# Mutations in a nanobody against an inhibitor I9 domain protein

The target was an inhibitor I9 domain-containing protein from *Longimicrobium*; the sequence used may be a single domain of it. Domains of this family are best known as propeptides that chaperone and inhibit subtilisin-like proteases. The binder was a nanobody, numbered sequentially along its chain. No laboratory measurements were made: the structures and the effects on binding were all computed.

Target sequence: MADPGTPSYIVVFVDGTAPDAVVDALAAEHGFTPKHVFRNALQGFAAELAPEALDAVRRHPAVKYVEHDAPARVMGE

Starting nanobody sequence: QVQLQESGGGLVQAGGSLRLSCAVSGITISLYIMYWYRQAPGKQRELVAIILRRGDTDYADSAKGRFTISRDNTKNTVYLQMDNLKPEDTAVYYCNASNRLGDYWGQGTQVTVSS

Modelled complex:
């Protein structure tokens, strides 16, 4: 069966968060690879997140909010 | 039909400034995450600047302090102000709009910075 892509999200951390440490921990625990890490005016990351990872990210106390980035890419298009 | 049309590129000497525009039709930019990317020949496309739906912005390290992303929702247009330009900023610059429903790209505008 075709394996559809996973949607991309932007995860914004609360002010003062050390983004690398939080991203590394979440990525290791939930098995995703960040596409971008935001370290300058915004602290956060962009990644494709499966539903379980997204749920964990939304519950994390460092997470201020999540925006839906790109739709899942359909395999073979 | 969704269209993103970049303009404002060109040839400029190092230390100069350019303002890129991305005129958008077919979608409302306030409902999208808006990006500027760039790609130099033989290199991977890289993120330059992002503006989120709520208006929060961020920049690549190479652009921080020199480039400013902004938007005008009444004109449905996104901008990239580029100051203190360097030869390494030479690239095709692309505008991108992304959200749950879509992922749209412009065709790019060439920026060339001579020393």
């Amino acid at each position: 069966m075709a394996d559809p892509g996973t949607p991309s999200y932007i995860v914004v951390f609360v002010d003062g968060t050390a983004p690398d440490a939080v991203v590394d921990a979440l990525a290791a625990e939930h098995g995703f690879t960040p596409k971008h890490v935001f370290r300058n005016a915004l602290q956060g990351f962009a990644a494709e997140l499966a539903p379980e990872a997204l749920d964990a990210v939304r519950r994390h106390p460092a997470v201020k909010y999540v925006e839906h980035d790109a739709p899942a890419r359909v395999m073979g298009e | 039909q969704v269209q993103l049309q970049e303009s404002g590129g060109g040839l400029v000497q190092a230390g100069g400034s350019l303002r890129l525009s991305c005129a958008v039709s077919g979608i409302t930019i306030s409902l999208y995450i808006m990006y500027w990317y760039r790609q130099a020949p033989g290199k991977q496309r890289e993120l330059v600047a992002i503006i989120l739906r709520r208006g929060d912005t961020d920049y690549a390290d190479s652009a921080k302090g020199r480039f400013t992303i902004s938007r005008d929702n009444t004109k449905n247009t996104v901008y990239l102000q580029m100051d203190n330009l360097k030869p390494e900023d030479t690239a095709v610059y692309y505008c991108n709009a992304s959200n749950r429903l879509g992922d749209y790209w412009g065709q790019g505008t060439q920026v060339t910075v001579s020393s």

The site combined a strand surface with its neighbouring loops. Ile10, Val12 and Phe38 of the target gave it a nonpolar centre, with Leu42 at the edge. His36, Tyr65, Glu67 and His68 added polar and charged groups, and the loops at 39–42 and 69–76 offered exposed backbone. In the starting model, CDR2 of the nanobody lay over the strands and the first loop, while CDR3 met the second loop. Each round below was compared with the best design so far, called the reference.

## 1. Y35H and D103M

Round 1 combined Y35H in CDR1 with D103M in CDR3. Predicted affinity decreased, and the starting design remained the reference. Tyr35 had hydrogen-bonded to target Asp69, and His35 still did. Asp103 had rested against Ala70, whereas Met103 made only slight contact with Ala70 and Pro71. Nearby, Asn99 lost its backbone-to-backbone hydrogen bond with Asp69. That loss may have contributed, but the two mutations were not separated.

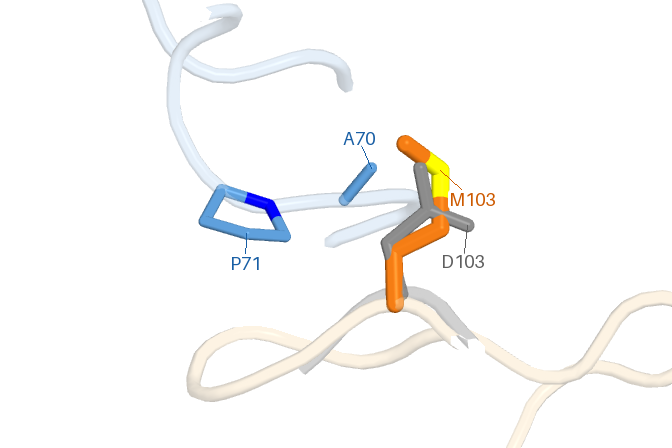
The D103M mutation near target residues Ala70 and Pro71, with the old side chain in gray, the new one in orange and the target in blue. These views use one predicted model apiece and draw its polar contacts as dashes; a bond that most other predictions lack is treated as absent in the text.

## 2. I33Q and R54N

The mutations were I33Q in CDR1 and R54N in CDR2. Together they were predicted to improve binding, and the design became the reference. Ile33 had leaned on target Asp69; Gln33 instead touched Ile10 and hydrogen-bonded to the backbone of His68. Arg54 had only packed against Tyr65, while Asn54 hydrogen-bonded to it. The likely reason is that both new polar side chains found hydrogen-bonding partners, although Ser98 lost its hydrogen bonds to Asp69.

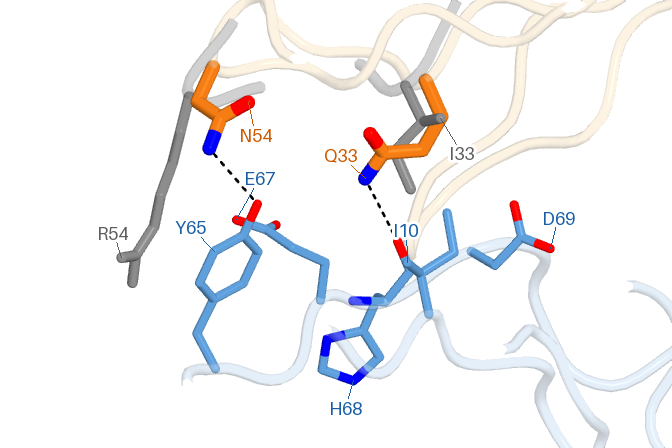
The I33Q and R54N mutations, with target residues Ile10, Tyr65, Glu67, His68 and Asp69.

## 3. Y35V, R53Y and D58R

Round 3 introduced Y35V, R53Y and D58R, and predicted affinity decreased sharply. The reference was kept. In it, Tyr35 hydrogen-bonded to Asp69, Arg53 formed a salt bridge with Glu67, and the Asp58 side chain hydrogen-bonded to the backbone of target residues 39–42. The variant could not be placed reliably on the target, so its new contacts are unknown. All three changes removed a polar or charged group that had a partner, which may explain the loss, but no single mutation can be blamed.

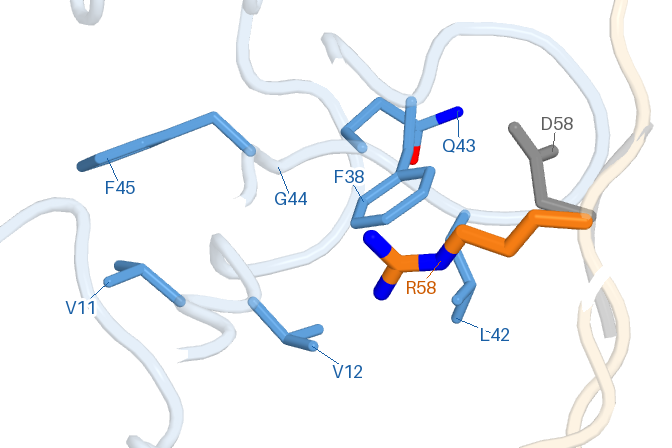
The D58R mutation laid onto the earlier design's pose, near target residues Val11, Val12, Phe38, Leu42, Gln43, Gly44 and Phe45.

## 4. Y59T, S98H and D103Y

Y59T in CDR2 was tried with S98H and D103Y in CDR3. The set was predicted to impair binding severely and was not carried forward. Thr59 kept the backbone hydrogen bond to Asn40 that Tyr59 had made. Ser98 had touched Ala70; His98 did too, and added hydrogen bonds to Asp69. Tyr103 rested on Pro71 rather than on Ala70, as Asp103 had. These contacts do not explain so large a drop.

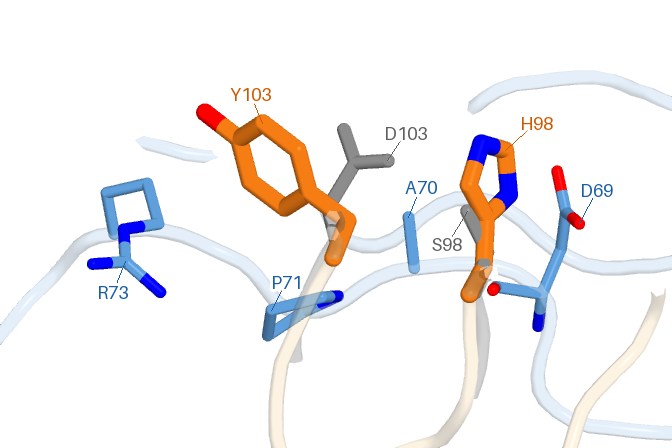
The S98H and D103Y mutations, with target residues Asp69, Ala70, Pro71 and Arg73.

## 5. D58A and R100M

With D58A in CDR2 and R100M in CDR3, predicted affinity decreased, and the reference stood. Ala58 still touched Phe38 and Leu42 but lost Asp58's hydrogen bonds to the backbone of residues 39–42. Met100 stayed against His68, as Arg100 had. A plausible reason is that alanine's side chain cannot hydrogen-bond and is too small to offer much nonpolar contact in exchange.

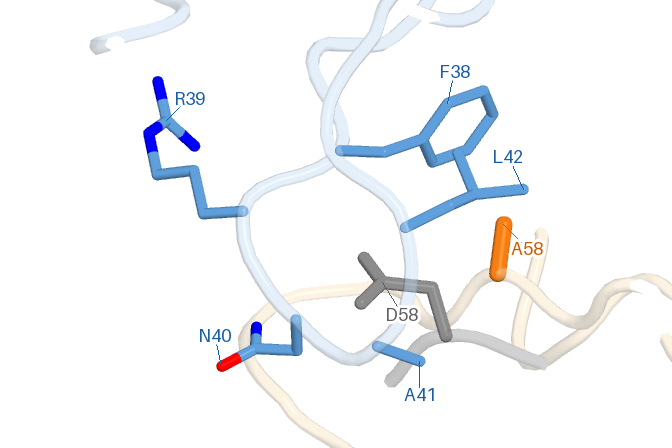
The D58A mutation, with target residues Phe38, Arg39, Asn40, Ala41 and Leu42.

## 6. T57E, D58L and D103N

Here T57E and D58L changed CDR2, and D103N changed CDR3. Predicted affinity increased, and the triple mutant became the reference. Leu58 gave up Asp58's hydrogen bonds to the loop backbone but settled against Val12, Phe38 and Leu42. Position 57 remained at the margin, and Asn103 only grazed Pro71. The binder also shifted, bringing Ile50 onto Ile10 and Gln33 within hydrogen-bonding reach of Glu67. The gain probably owed something to leucine's match with a nonpolar patch, though the three mutations were not tested apart.

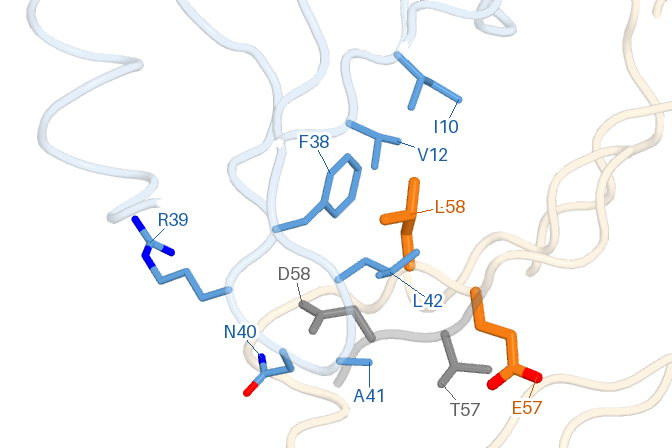
The D58L and T57E mutations, with target residues Ile10, Val12, Phe38, Arg39, Asn40, Ala41 and Leu42.

## 7. Q33I, L58D and N103S

Round 7 made Q33I, L58D and N103S. They were predicted to diminish binding greatly, so the reference did not change. Ile33 returned to Asp69 and lost the hydrogen bond Gln33 had made to Glu67. Asp58 regained its hydrogen bonds to the 39–42 backbone but no longer reached Val12, and Ile50 lost its contact with Ile10. Ser103, like Asn103, was peripheral. The restored hydrogen bonds apparently did not make up for the lost nonpolar contact.

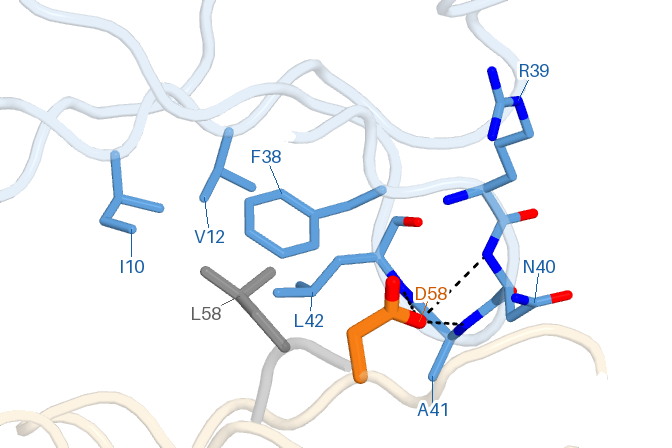
The L58D mutation, with target residues Ile10, Val12, Phe38, Arg39, Asn40, Ala41 and Leu42.

## 8. I50Y and E57F

Two CDR2 mutations, I50Y and E57F, caused a large predicted loss of affinity and were discarded. Ile50 had sat against Ile10 and Phe38, whereas Glu57 had only skimmed Leu42. No trustworthy placement of the variant was obtained. Tyrosine is bulkier and more polar than isoleucine, so it may have fitted poorly at the nonpolar centre, but E57F was not tested separately.

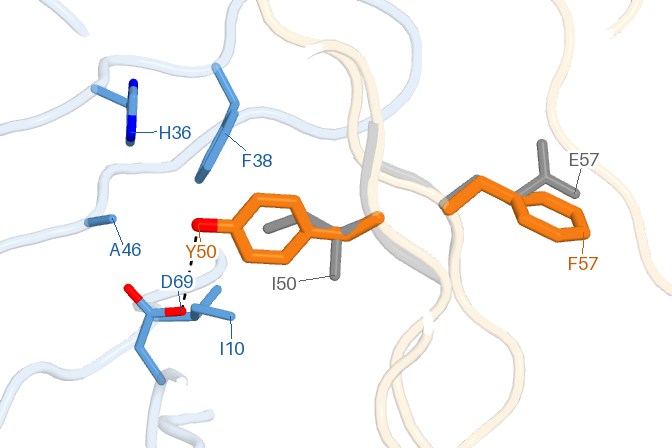
The I50Y and E57F mutations, with target residues Ile10, His36, Phe38, Ala46 and Asp69.

## 9. L58R and N96T

L58R in CDR2 and N96T in CDR3 were predicted to impair binding strongly, leaving the reference in place. Leu58 had covered Val12, Phe38 and Leu42, while Asn96 had little contact with Ala70. The modelled position of the variant was again unreliable. Placing arginine's charge against a nonpolar patch is the likelier problem, given how little Asn96 contributed.

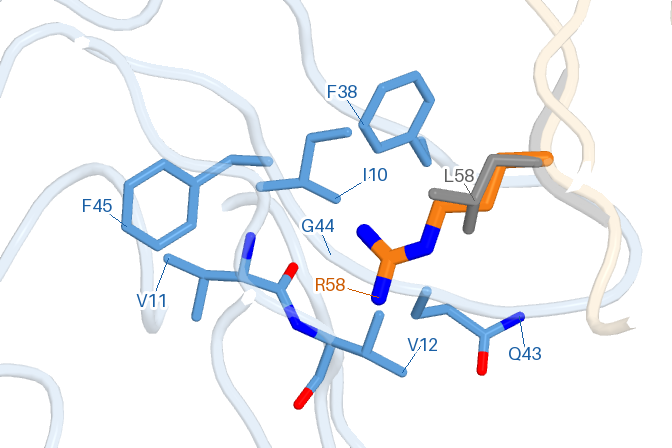
The L58R mutation laid onto the earlier design's pose, near target residues Ile10, Val11, Val12, Phe38, Gln43, Gly44 and Phe45.

## 10. Q33S, N54Y and S98I

Q33S, N54Y and S98I touched all three CDRs. Predicted affinity decreased sharply, and the reference was retained. Ser33 just reached His68 and lost Gln33's hydrogen bond to Glu67. Tyr54 lost Asn54's hydrogen bond to Tyr65 and merely brushed Glu67. Ile98 kept Ala70 and added contact with Asp69. The two lost hydrogen bonds are a reasonable explanation, with serine probably too short to replace glutamine.

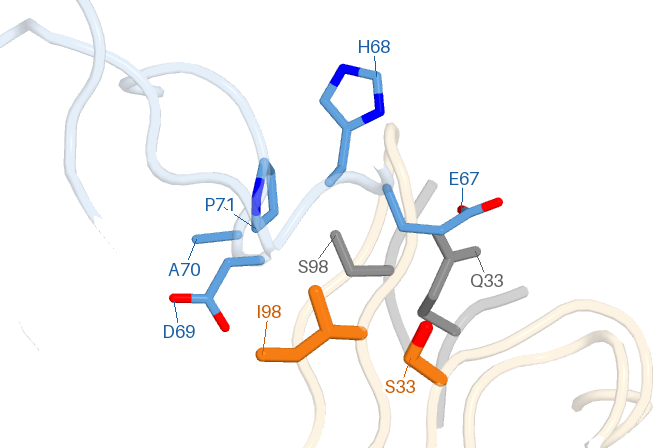
The S98I and Q33S mutations, with target residues Glu67, His68, Asp69, Ala70 and Pro71.

## 11. R100E and N103D

Both mutations, R100E and N103D, lay in CDR3. The pair was predicted to boost binding and became the reference. Arg100 had hydrogen-bonded to His68 and packed against it; Glu100 kept only the packing and lay near Glu67, which carries the same charge. Asp103, the starting residue restored, made fuller contact with Pro71 than Asn103 had. The contacts do not clearly account for the gain, since the like charges would be expected to count against it.

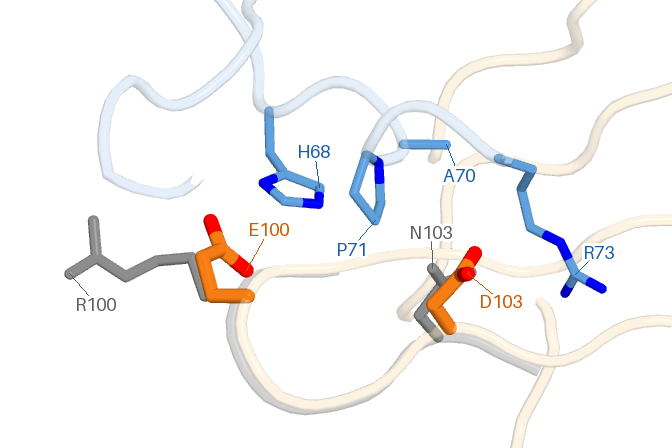
The R100E and N103D mutations, with target residues His68, Ala70, Pro71 and Arg73.

## 12. Y35G, I50L and L52V

Round 12 combined Y35G, I50L and L52V. Predicted affinity decreased greatly, and the variant was dropped. Tyr35 had hydrogen-bonded to Asp69 and to the backbone of Ala70, and had packed on Ala70; Gly35 kept no steady contact. Leu50 held Phe38 but lost Ile10, while Val52 held Ile10 but lost Tyr65. All three positions therefore lost contact, most completely at 35, where glycine has no side chain to offer.

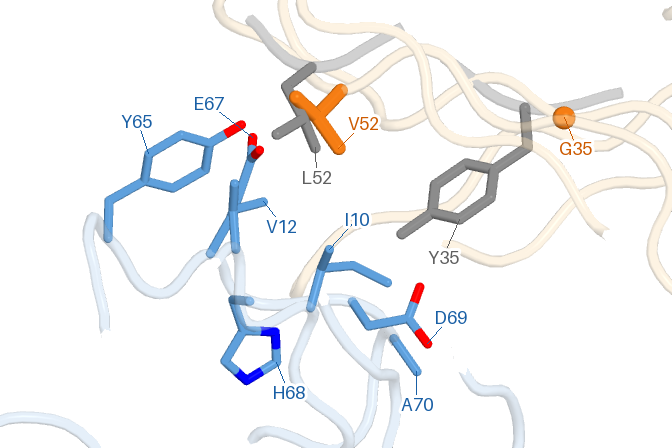
The L52V and Y35G mutations, with target residues Ile10, Val12, Tyr65, Glu67, His68, Asp69 and Ala70.

## 13. Q33N and Y35A

The CDR1 mutations Q33N and Y35A were predicted to impair binding severely, and the reference stayed. Gln33 had hydrogen-bonded to the backbone of His68, and Tyr35 had joined Asp69 and Ala70. The variant had no dependable modelled position. Alanine cannot replace tyrosine's hydrogen bonds, and asparagine is shorter than glutamine; either change could have contributed.

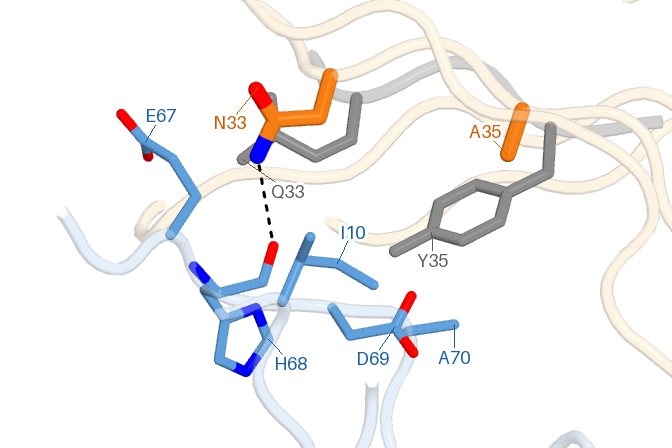
The Q33N and Y35A mutations, with target residues Ile10, Glu67, His68, Asp69 and Ala70.

## 14. L58F and E100K

L58F was paired with E100K, and a large drop in predicted affinity followed. The reference was unchanged. Leu58 had rested on Val12, Phe38 and Leu42, and Glu100 on His68 beside Glu67. The variant's placement was too uncertain to interpret. Lysine should have eased the like-charge contact with Glu67, so charge alone does not explain the result; phenylalanine's extra bulk at position 58 may have mattered.

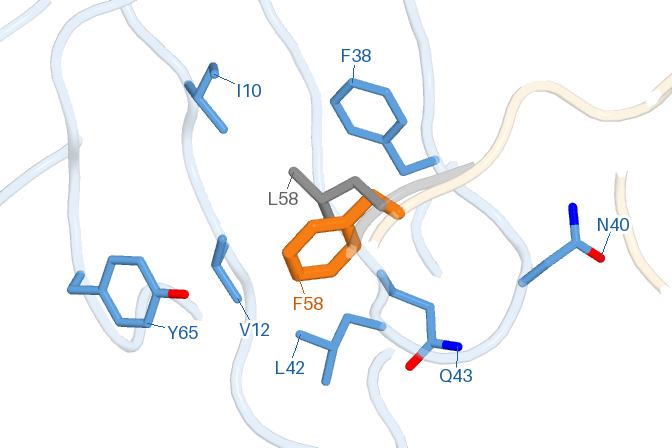
The L58F mutation laid onto the earlier design's pose, near target residues Ile10, Val12, Phe38, Asn40, Leu42, Gln43 and Tyr65.

## 15. I50M, S98R and D103E

I50M, S98R and D103E were together predicted to diminish binding strongly, and none was kept. Met50 preserved the contacts with Ile10 and Phe38. Arg98 gained a salt bridge with Asp69 but lost Ser98's hydrogen bond to His68 and its packing on Ala70. Glu103 had less contact with Pro71 than Asp103, and Tyr35 lost its contacts with Ala70. The new salt bridge apparently did not offset these losses.

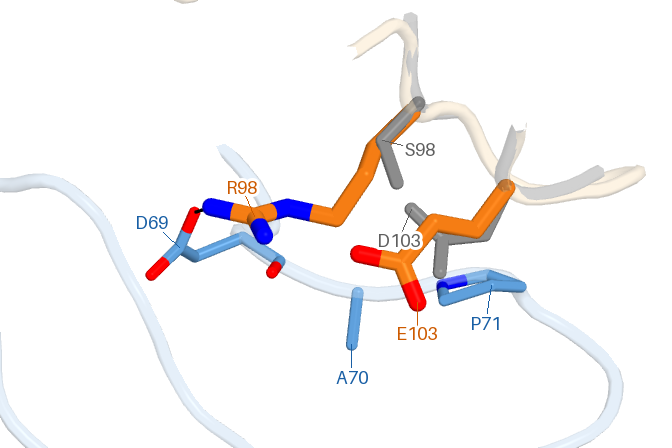
The S98R and D103E mutations, with the old binder laid onto the new pose, near target residues Asp69, Ala70 and Pro71.

## 16. Q33W and L58W

Q33W and L58W put tryptophan at two central positions. Predicted affinity decreased sharply, and the reference held. Gln33 had hydrogen-bonded to the backbone of His68, and Leu58 had filled the patch of Val12, Phe38 and Leu42. The variant could not be positioned with confidence. Tryptophan is much larger than either residue it replaced, so crowding is a plausible cause.

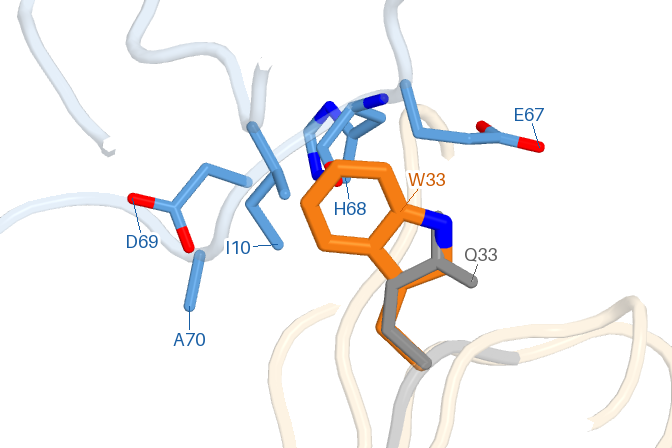
The Q33W mutation laid onto the earlier design's pose, near target residues Ile10, Glu67, His68, Asp69 and Ala70.

## The final design and what the target wants

The best design was the one from round 11, whose predicted affinity was far above that of the starting nanobody. It differed from the start by I33Q, R54N, T57E, D58L and R100E.

Final nanobody sequence: QVQLQESGGGLVQAGGSLRLSCAVSGITISLYQMYWYRQAPGKQRELVAIILRNGDELYADSAKGRFTISRDNTKNTVYLQMDNLKPEDTAVYYCNASNELGDYWGQGTQVTVSS

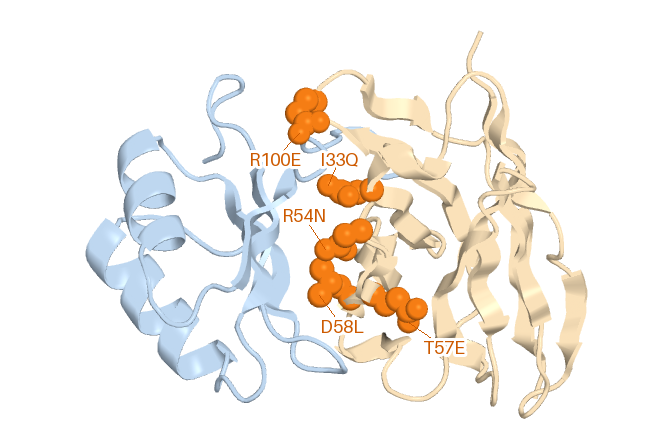
The whole final complex, with the target in pale blue, the binder in pale orange and the side chains that differ from the start as orange spheres.

The predictions favor a nonpolar CDR2 centre on this target. Leucine at 58 suited Val12, Phe38 and Leu42 best; alanine, aspartate, arginine, phenylalanine and tryptophan all appeared in weaker designs, always alongside other mutations. Ile50 and Leu52 extend this contact to Ile10, and no replacement tried there helped.

Around that centre, the predictions favor polar side chains with partners. Glutamine at 33 reaches the His68 backbone, asparagine at 54 meets Tyr65, and Arg53 pairs with Glu67. Tyr35 is best kept for Asp69 and Ala70. In CDR3, a small serine at 98 and aspartate at 103 were never improved upon in the final setting. Glutamate at 100 accompanied a gain, but its benefit remains unexplained.

What to avoid, on these predictions, is charge or excess bulk at 58, shortened side chains at 33 and 35, and the assumption that an added hydrogen bond or salt bridge repays lost packing. Because mutations were nearly always combined, these lessons are best tested one position at a time.